Minibinder design against bacterial ribosomal protein uL13

The target was the bacterial large ribosomal subunit protein uL13.

Target sequence: MEKIIVDAQNKSLGRLSTEIAYYLQGKHRTDYDPSKDFPVFVYVKNLDKVKFTGKKFDQKVFYKHTGYIGHLKEIKLKDLWGKNKLKVLKLVLSRMLPKNKLREKRLKRIKLLEENGQTTSSFN

Starting binder sequence: PTKEELREEFYNQFKFLFEEDDDEEFYNILMDMFDSYMDEYYEENGGEYPDDADEFIDEFLDYLFN

Structure prediction before any mutation:
């Protein structure tokens, strides 16, 4: 079992995700074997300080017609991020991990790092 | 595939995100986005969905974050 701390500050969501996917797959290890599950746990700090560039994040909008007459619900990507940053990170990471039996296990190995060195179990 | 079958496949791939903490609002927001994407796809593609659900879901996620 290996534990790696990744600092998200001033990284784009895409670059952060690429780095985490590299570690979760064990590609950083000299004994890397794509057929083996070597458990690598990634602890992310400063996820709230991820750098968003361009206008897509602030302006990406989906519209859904509700059952309410004449009503159109505006759905924004930034609202999803505001609800749960770790889950959004896992969604992005899901694209970058091989679609095999290990993907879900690897996504569960990402955790938030608390300032005092503790991890939260609620994001397990 | 039907819209409902695609929706179920998306749910099955990501249900582990929703089972841990009962975050119903996160789930509702995400599924609303996927529903909207499916509706737009259907209208733009002559009333059809693609045969490969995994590829469709990958395209949605790429569209969402890029």
């Amino acid at each position: 079992m290996e534990k790696i701390i990744v600092d998200a500050q001033n990284k784009s969501l895409g670059r952060l995700s690429t780095e985490i996917a590299y570690y979760l797959q064990g590609k950083h290890r000299t004994d890397y074997d794509p057929s083996k599950d070597f458990p690598v746990f990634v602890y992310v700090k400063n996820l709230d300080k991820v750098k968003f560039t361009g206008k897509k994040f602030d302006q990406k909008v989906f519209y859904k017609h509700t059952g309410y007459i004449g009503h159109l619900k505006e759905i924004k990507l930034k609202d999803l991020w505001g609800k749960n940053k770790l889950k959004v990170l896992k969604l992005v990471l899901s694209r970058m991990l091989p679609k095999n039996k290990l993907r879900e296990k690897r996504l569960k190995r990402i955790k938030l790092l608390e300032e005092n060195g503790q991890t939260t179990s609620s994001f397990n | 595939p039907t819209k409902e079958e695609l929706r179920e496949e998306f749910y099955n791939q990501f249900k582990f995100l929703f089972e841990e903490d009962d975050d119903e609002e996160f789930y509702n927001i995400l599924m609303d986005m996927f529903d909207s994407y499916m509706d737009e796809y259907y209208e733009e593609n002559g009333g059809e969905y693609p045969d490969d659900a995994d590829e469709f879901i990958d395209e949605f996620l790429d569209y969402l974050f890029n």

Every binding outcome here was inferred from computed structures, and nothing was measured.

1. The first variant combined Y37->I in helix 2 of the binder with D54->I in helix 3. Predicted binding was reduced, so the starting design remained the baseline. Position 37 had no stable target contact with either side chain, and position 54 only grazed target K99. Elsewhere, binder D32 lost its salt bridges to target K64 and K73, while helix 3 picked up contacts with K73. The cost may therefore have been indirect, through a shift in how the helices sat.

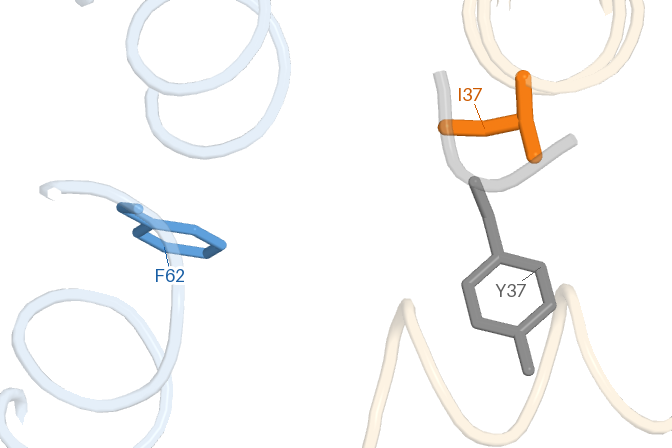
Y37->I near target F62, with the old side chain in gray, the new one in orange and target residues in blue. The close-ups each come from a single predicted structure, whose polar contacts are dashed; only those that persist from model to model count as bonds in the text.

2. With F16->W in helix 1 and Y27->K in helix 2, predicted binding was unchanged, and neither substitution was kept. The larger tryptophan ring retained the phenylalanine's packing against target E104, L107 and K108 and also reached K90, while position 27 stayed off the interface. Binder E20 gained a salt bridge to target K90, but contacts lost along helix 2 may have offset these additions.

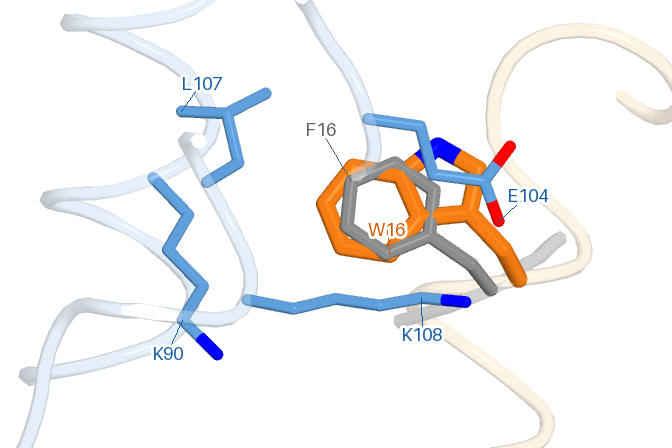
F16->W beside target K90, E104, L107 and K108.

3. Pairing F16->W with D35->E in helix 2 left predicted binding about level, and the baseline stood. This time the tryptophan lay against target E104 and L107 without engaging K108. Binder D35 had only brushed target K64, and the longer glutamate found no lasting partner. Either aromatic residue appeared acceptable at position 16.

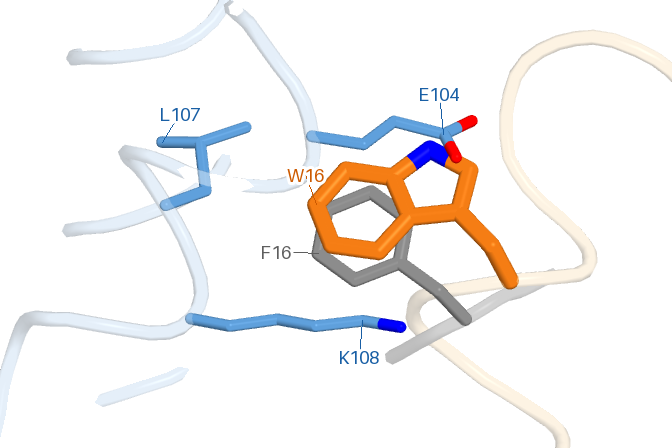
F16->W with target E104, L107 and K108.

4. The substitutions E20->D, in the loop after helix 1, and D54->E, in helix 3, made no appreciable difference to predicted binding and were dropped. Shortening residue 20 removed a marginal contact with target N124, and lengthening residue 54 let it rest against target K99. Both preserved a negative charge at the edge of the interface, which probably explains the small effect.

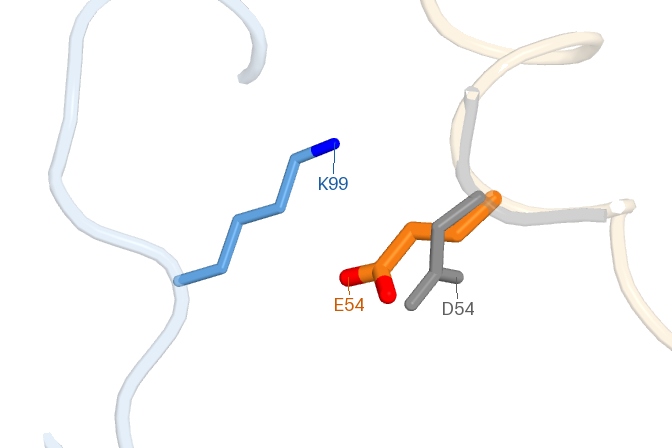
D54->E next to target K99.

5. S36->A in helix 2 was tried with L64->M in helix 3. The modelled interface improved, and this variant became the baseline. The serine had packed against target F62 and hydrogen-bonded to the backbone of target Y63; the alanine instead lay against target K64, as did binder D35. Methionine kept the leucine's partners, target F62 and L77. Alanine favors helices, and flexible methionine may fit this hydrophobic patch more easily, but their contributions could not be separated.

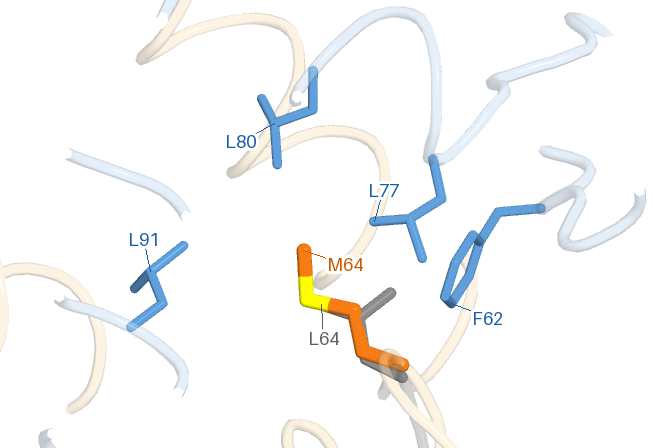
L64->M among target F62, L77, L80 and L91.

6. A variant carrying D35->E in helix 2, with I57->V and D62->N in helix 3, showed essentially unchanged predicted binding and was not adopted. Binder E35 still touched target K64 but lacked the aspartate's salt bridge, and N62 replaced packing and a salt bridge at target R95 with a hydrogen bond. Position 57 remained out of contact. A new salt bridge from binder D54 to target K99 may have compensated.

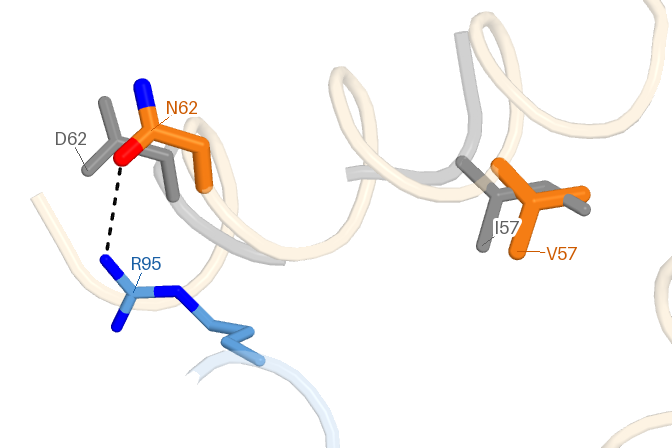
D62->N and I57->V, shown with target R95.

7. Together, I29->M in helix 2 and D62->N were predicted to boost binding, and both were carried forward. The isoleucine had contacted target L80 and K83, whereas the longer, unbranched methionine kept L80 and extended to I75 and D79. Binder N62 both hydrogen-bonded to target R95 and packed against it. Since D62->N had been part of a neutral variant, the methionine's reach was the likelier cause, although it was not tested alone.

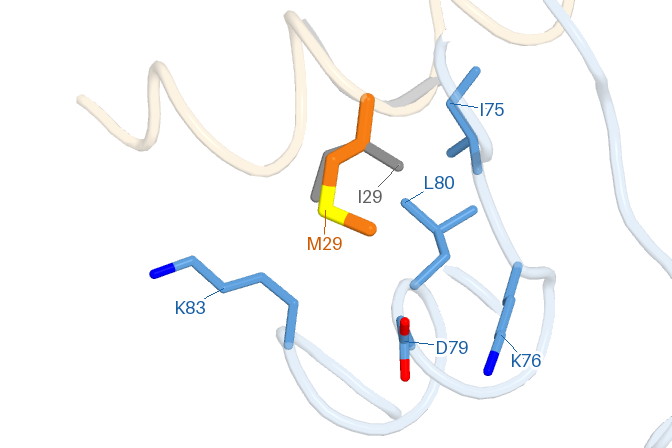
I29->M amid target I75, K76, D79, L80 and K83.

8. When neighboring helix 3 residues were changed by F60->Y and L61->Y, the modelled interface deteriorated, and the baseline was retained. Binder Y60 still met target F62, and Y61 added target L91 to the existing contact with R95. In helix 1, however, binder F14 came away from target L91 and S94, and binder F16 from target K108. One reading is that the bulky ring at 61 competed with F14 for the same surface.

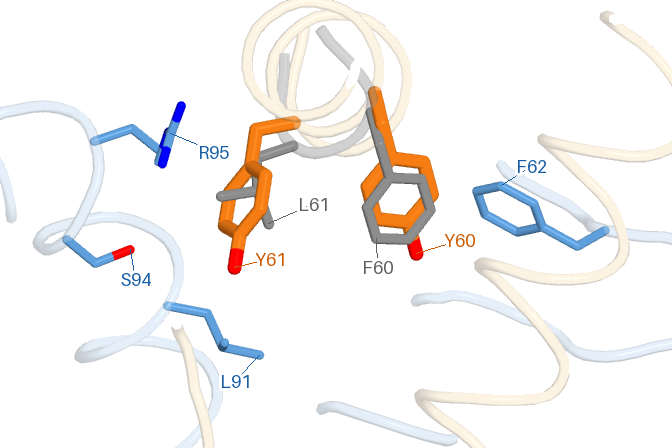
L61->Y and F60->Y with target F62, L91, S94 and R95.

9. Y27->K and L30->I, both in helix 2, had no clear effect on predicted binding and were set aside. Position 27 again made no stable contact, and isoleucine met target L91 just as leucine had, in keeping with their similar size and hydrophobicity. In the loop, binder D21 lost its salt bridge to target K87, while binder E20 gained a backbone hydrogen bond to the same lysine.

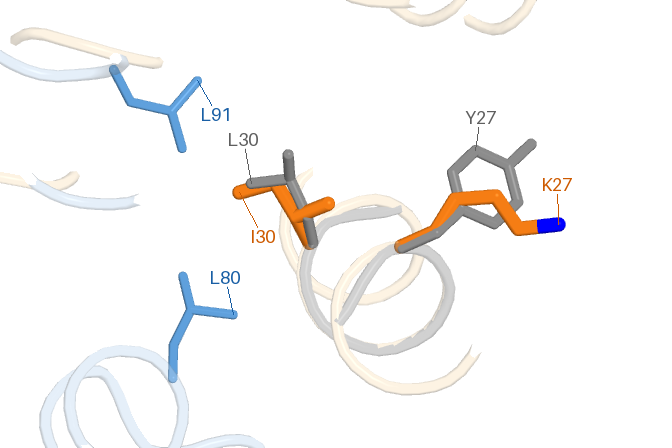
L30->I and Y27->K, shown with target L80 and L91.

10. This variant introduced D32->Y in helix 2 along with Y63->V and F65->Q in helix 3. Predicted binding was sharply reduced, and none was kept. Binder Y32 packed broadly and hydrogen-bonded to the target backbone, but gave up the salt bridges to target K64 and K73. Binder V63 lost target F62 and the backbone hydrogen bond to K60. Binder F65 had nestled among target L77, V88, L91 and V92; glutamine retained only V92 and hydrogen-bonded to R95. A polar amide plausibly suits that hydrophobic pocket poorly, though any of the substitutions could have contributed.

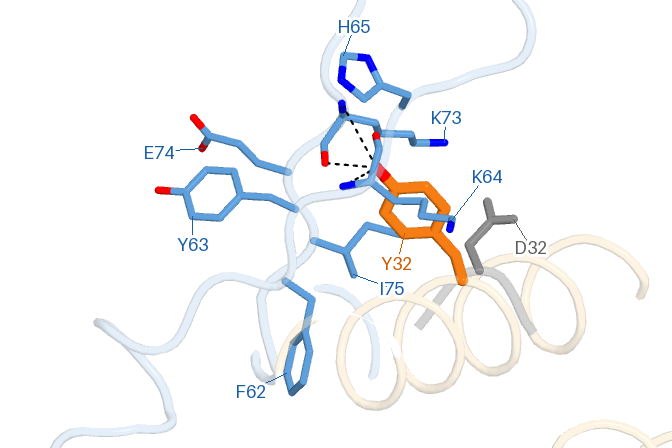
D32->Y alongside target F62 to H65 and K73 to I75.

11. D32->L in helix 2 and M64->R in helix 3 were predicted to diminish binding greatly, and both were discarded. The binder could not be placed reliably on the target, so its new contacts were unknown. Leucine could not have maintained the aspartate's salt bridges to target K64 and K73, and arginine would have brought a charge to where methionine lay against target F62 and L77. Either mismatch might have been responsible.

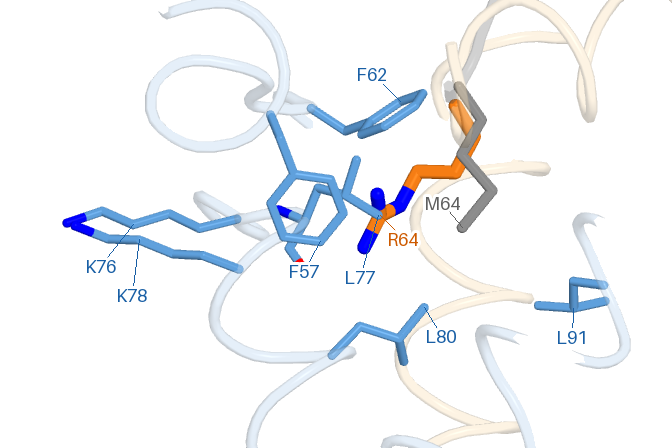
M64->R, overlaid on the baseline's pose, with target F57, F62, K76, L77, K78, L80 and L91.

12. After E25->R in helix 2 and F65->D in helix 3, predicted binding was reduced and the baseline stayed in place. Reversing the charge at 25 removed a salt bridge to target K83, leaving only a glancing contact. Binder D65 paired with target R95, hydrogen-bonded to the backbone of G14 and still touched V92, but lost L77, V88 and L91. The new polar contacts apparently did not repay the combined losses.

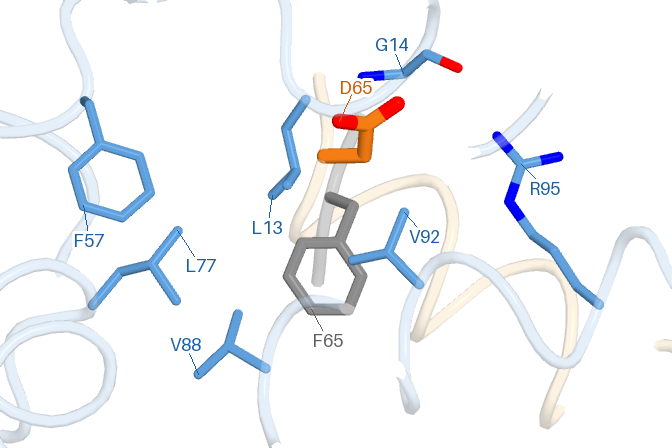
F65->D surrounded by target L13, G14, F57, L77, V88, V92 and R95.

13. The loop substitution E20->D was combined with M29->K in helix 2 and Y63->D in helix 3. The modelled interface deteriorated severely, and the variant was dropped. Binder K29 left target I75, D79 and L80 for K83. Binder D63 formed salt bridges with target K56 and K60 but no longer covered F62, while position 20 had little contact to lose. Even on this lysine-rich target, trading hydrophobic packing for charged side chains seemed costly.

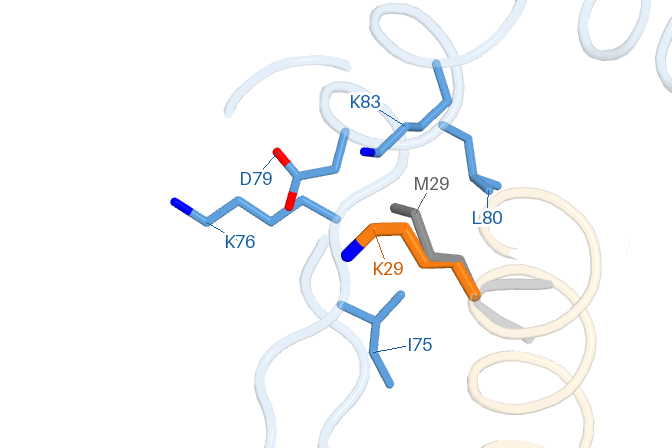
M29->K near target I75, K76, D79, L80 and K83.

14. With F16->K in helix 1 and F65->I in helix 3, predicted binding was greatly reduced, so neither was retained. Binder F16 had spanned target E104, L107 and K108, whereas the lysine scarcely reached E104. Binder I65 held only V92 of the target's pocket, and binder L17 lost its backbone hydrogen bond to target K87. Hydrophobicity alone may be insufficient at 65, although the simultaneous loss of the ring at 16 clouded that inference.

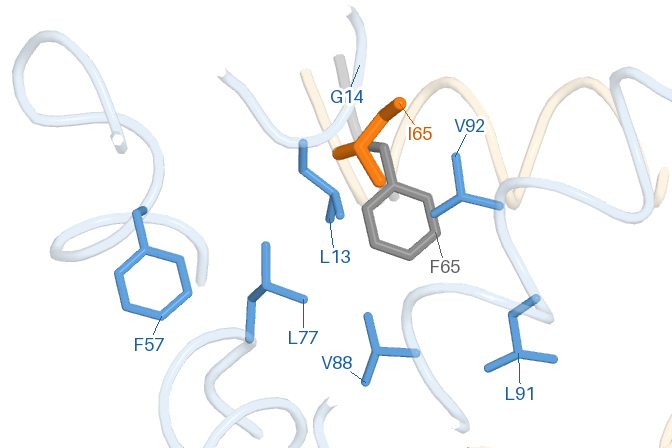
F65->I among target L13, G14, F57, L77, V88, L91 and V92.

15. L17->R in helix 1, together with F65->M, was predicted to diminish binding markedly, and the baseline held. The leucine had rested on target K90 and L91, with a backbone hydrogen bond to K87. Arginine moved to target S94, E104 and L107, forming a salt bridge with E104 but approaching the positive R103. Binder M65 kept most of the pocket, exchanging target L91 for L13. The displaced residue 17 was a plausible cause, though the missing ring at 65 may also have mattered.

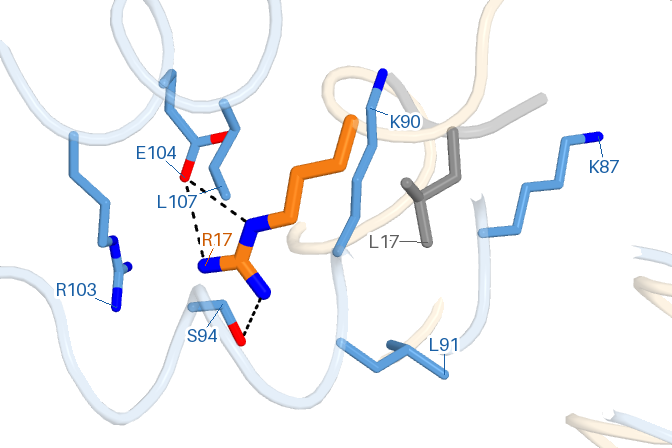
L17->R with target K87, K90, L91, S94, R103, E104 and L107.

16. F14->Y and F16->W in helix 1 were combined with Y27->K in helix 2. Predicted binding was improved, and all three entered the baseline. Tyrosine preserved the packing against target L91 and S94 and added a hydrogen bond to S94. Binder W16 extended its contacts to target K90, and K27 stayed clear of the target. The latter two substitutions had been neutral in variant 2, which pointed to the tyrosine's hydroxyl, although that comparison involved an earlier baseline.

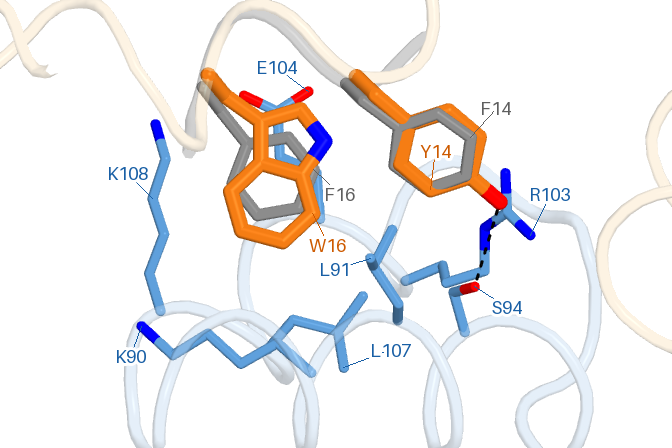
F16->W and F14->Y beside target K90, L91, S94, R103, E104, L107 and K108.

17. D23->S in the loop and L30->I in helix 2 reduced predicted binding and were not carried forward. Serine lost the aspartate's salt bridge to target K87, and isoleucine only skimmed target L80 and L91, where leucine had packed against L91. Binder D58 also lost its salt bridge to target R95. As L30->I had been tolerated in variant 9, the removal of a negative charge may have mattered, perhaps together with the looser packing.

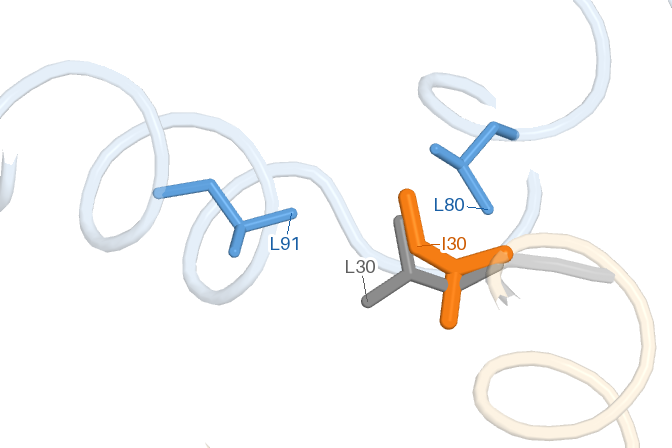
L30->I next to target L80 and L91.

18. At the binder's C-terminal end, Y63->Q and N66->T caused the modelled interface to deteriorate substantially, and both were rejected. Glutamine kept the backbone hydrogen bond to target K60 but lost the tyrosine's packing against K60 and F62. Residue 66 made only faint contacts before and after. Loss of the aromatic ring was thus the likelier explanation, consistent with variants 10 and 13.

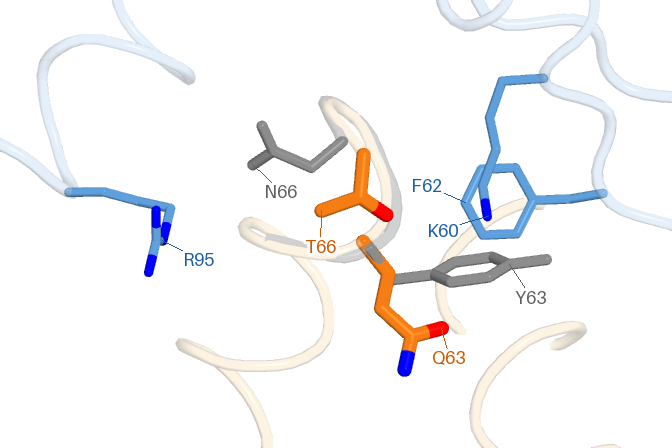
Y63->Q and N66->T with target K60, F62 and R95.

19. K3->A and F18->L in helix 1, plus L30->I, left predicted binding effectively unchanged, and the baseline was kept. Position 3 stayed off the interface, position 18 still grazed target K87, and binder I30 packed against target L80 and L91. Binder D21 and D23 lost their salt bridges to target K87, while binder E20 gained a backbone hydrogen bond there and a salt bridge to target K90. The acidic loop seemed able to swap partners, so the missing D23 bridge alone did not explain variant 17.

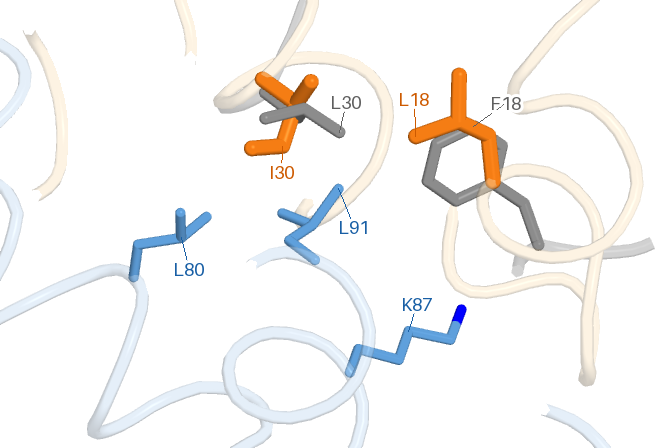
L30->I and F18->L near target L80, K87 and L91.

The best design was variant 16, which carried F14->Y, F16->W, Y27->K, I29->M, S36->A, D62->N and L64->M. Its predicted binding was greatly improved over the starting design, and its interface was modelled with confidence.

Final binder sequence: PTKEELREEFYNQYKWLFEEDDDEEFKNMLMDMFDAYMDEYYEENGGEYPDDADEFIDEFLNYMFN

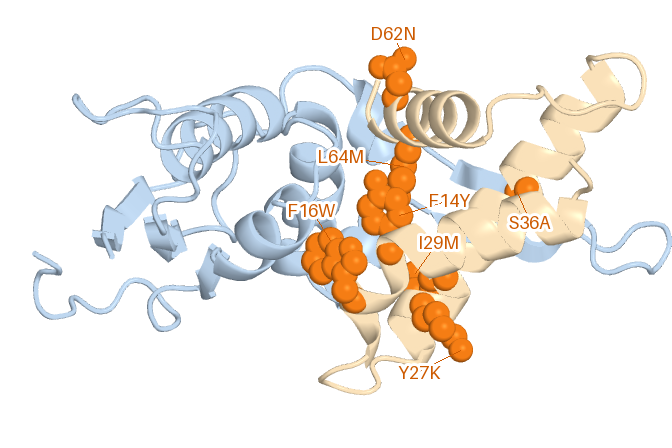
The final complex, with the target in pale blue, the binder in pale orange and side chains that differ from the start as orange spheres.

Overall, the predictions favored a binder that covered the target's hydrophobic surface with large nonpolar or aromatic side chains. In helix 3, this meant phenylalanine at 65 for the pocket of target L77, V88, L91 and V92, tyrosine at 63 against target K60 and F62, and methionine at 64 against target F62 and L77. In helix 2, binder F26, M29 and M33 gathered around target L80, with a small alanine farther along at 36. Helix 1 did best with leucine at 17, an aromatic ring at 16, and a tyrosine at 14 that could both pack and hydrogen-bond to target S94.

Around this core, the predictions favored acidic residues facing the target's lysines: binder D32 for target K64 and K73, binder E25 for target K83, and the loop aspartates for target K87. Neutral asparagine sufficed at binder position 62, and position 27 tolerated lysine. The changes to avoid were removing the rings at 63 or 65, placing charges at 16, 17, 29 or 64, removing the acids at 23, 25 or 32, and enlarging 60 and 61 together. Isoleucines at 37 and 54 were also disfavored as a pair, despite little direct contact. Because every variant carried several substitutions, these preferences for individual positions remain inferences.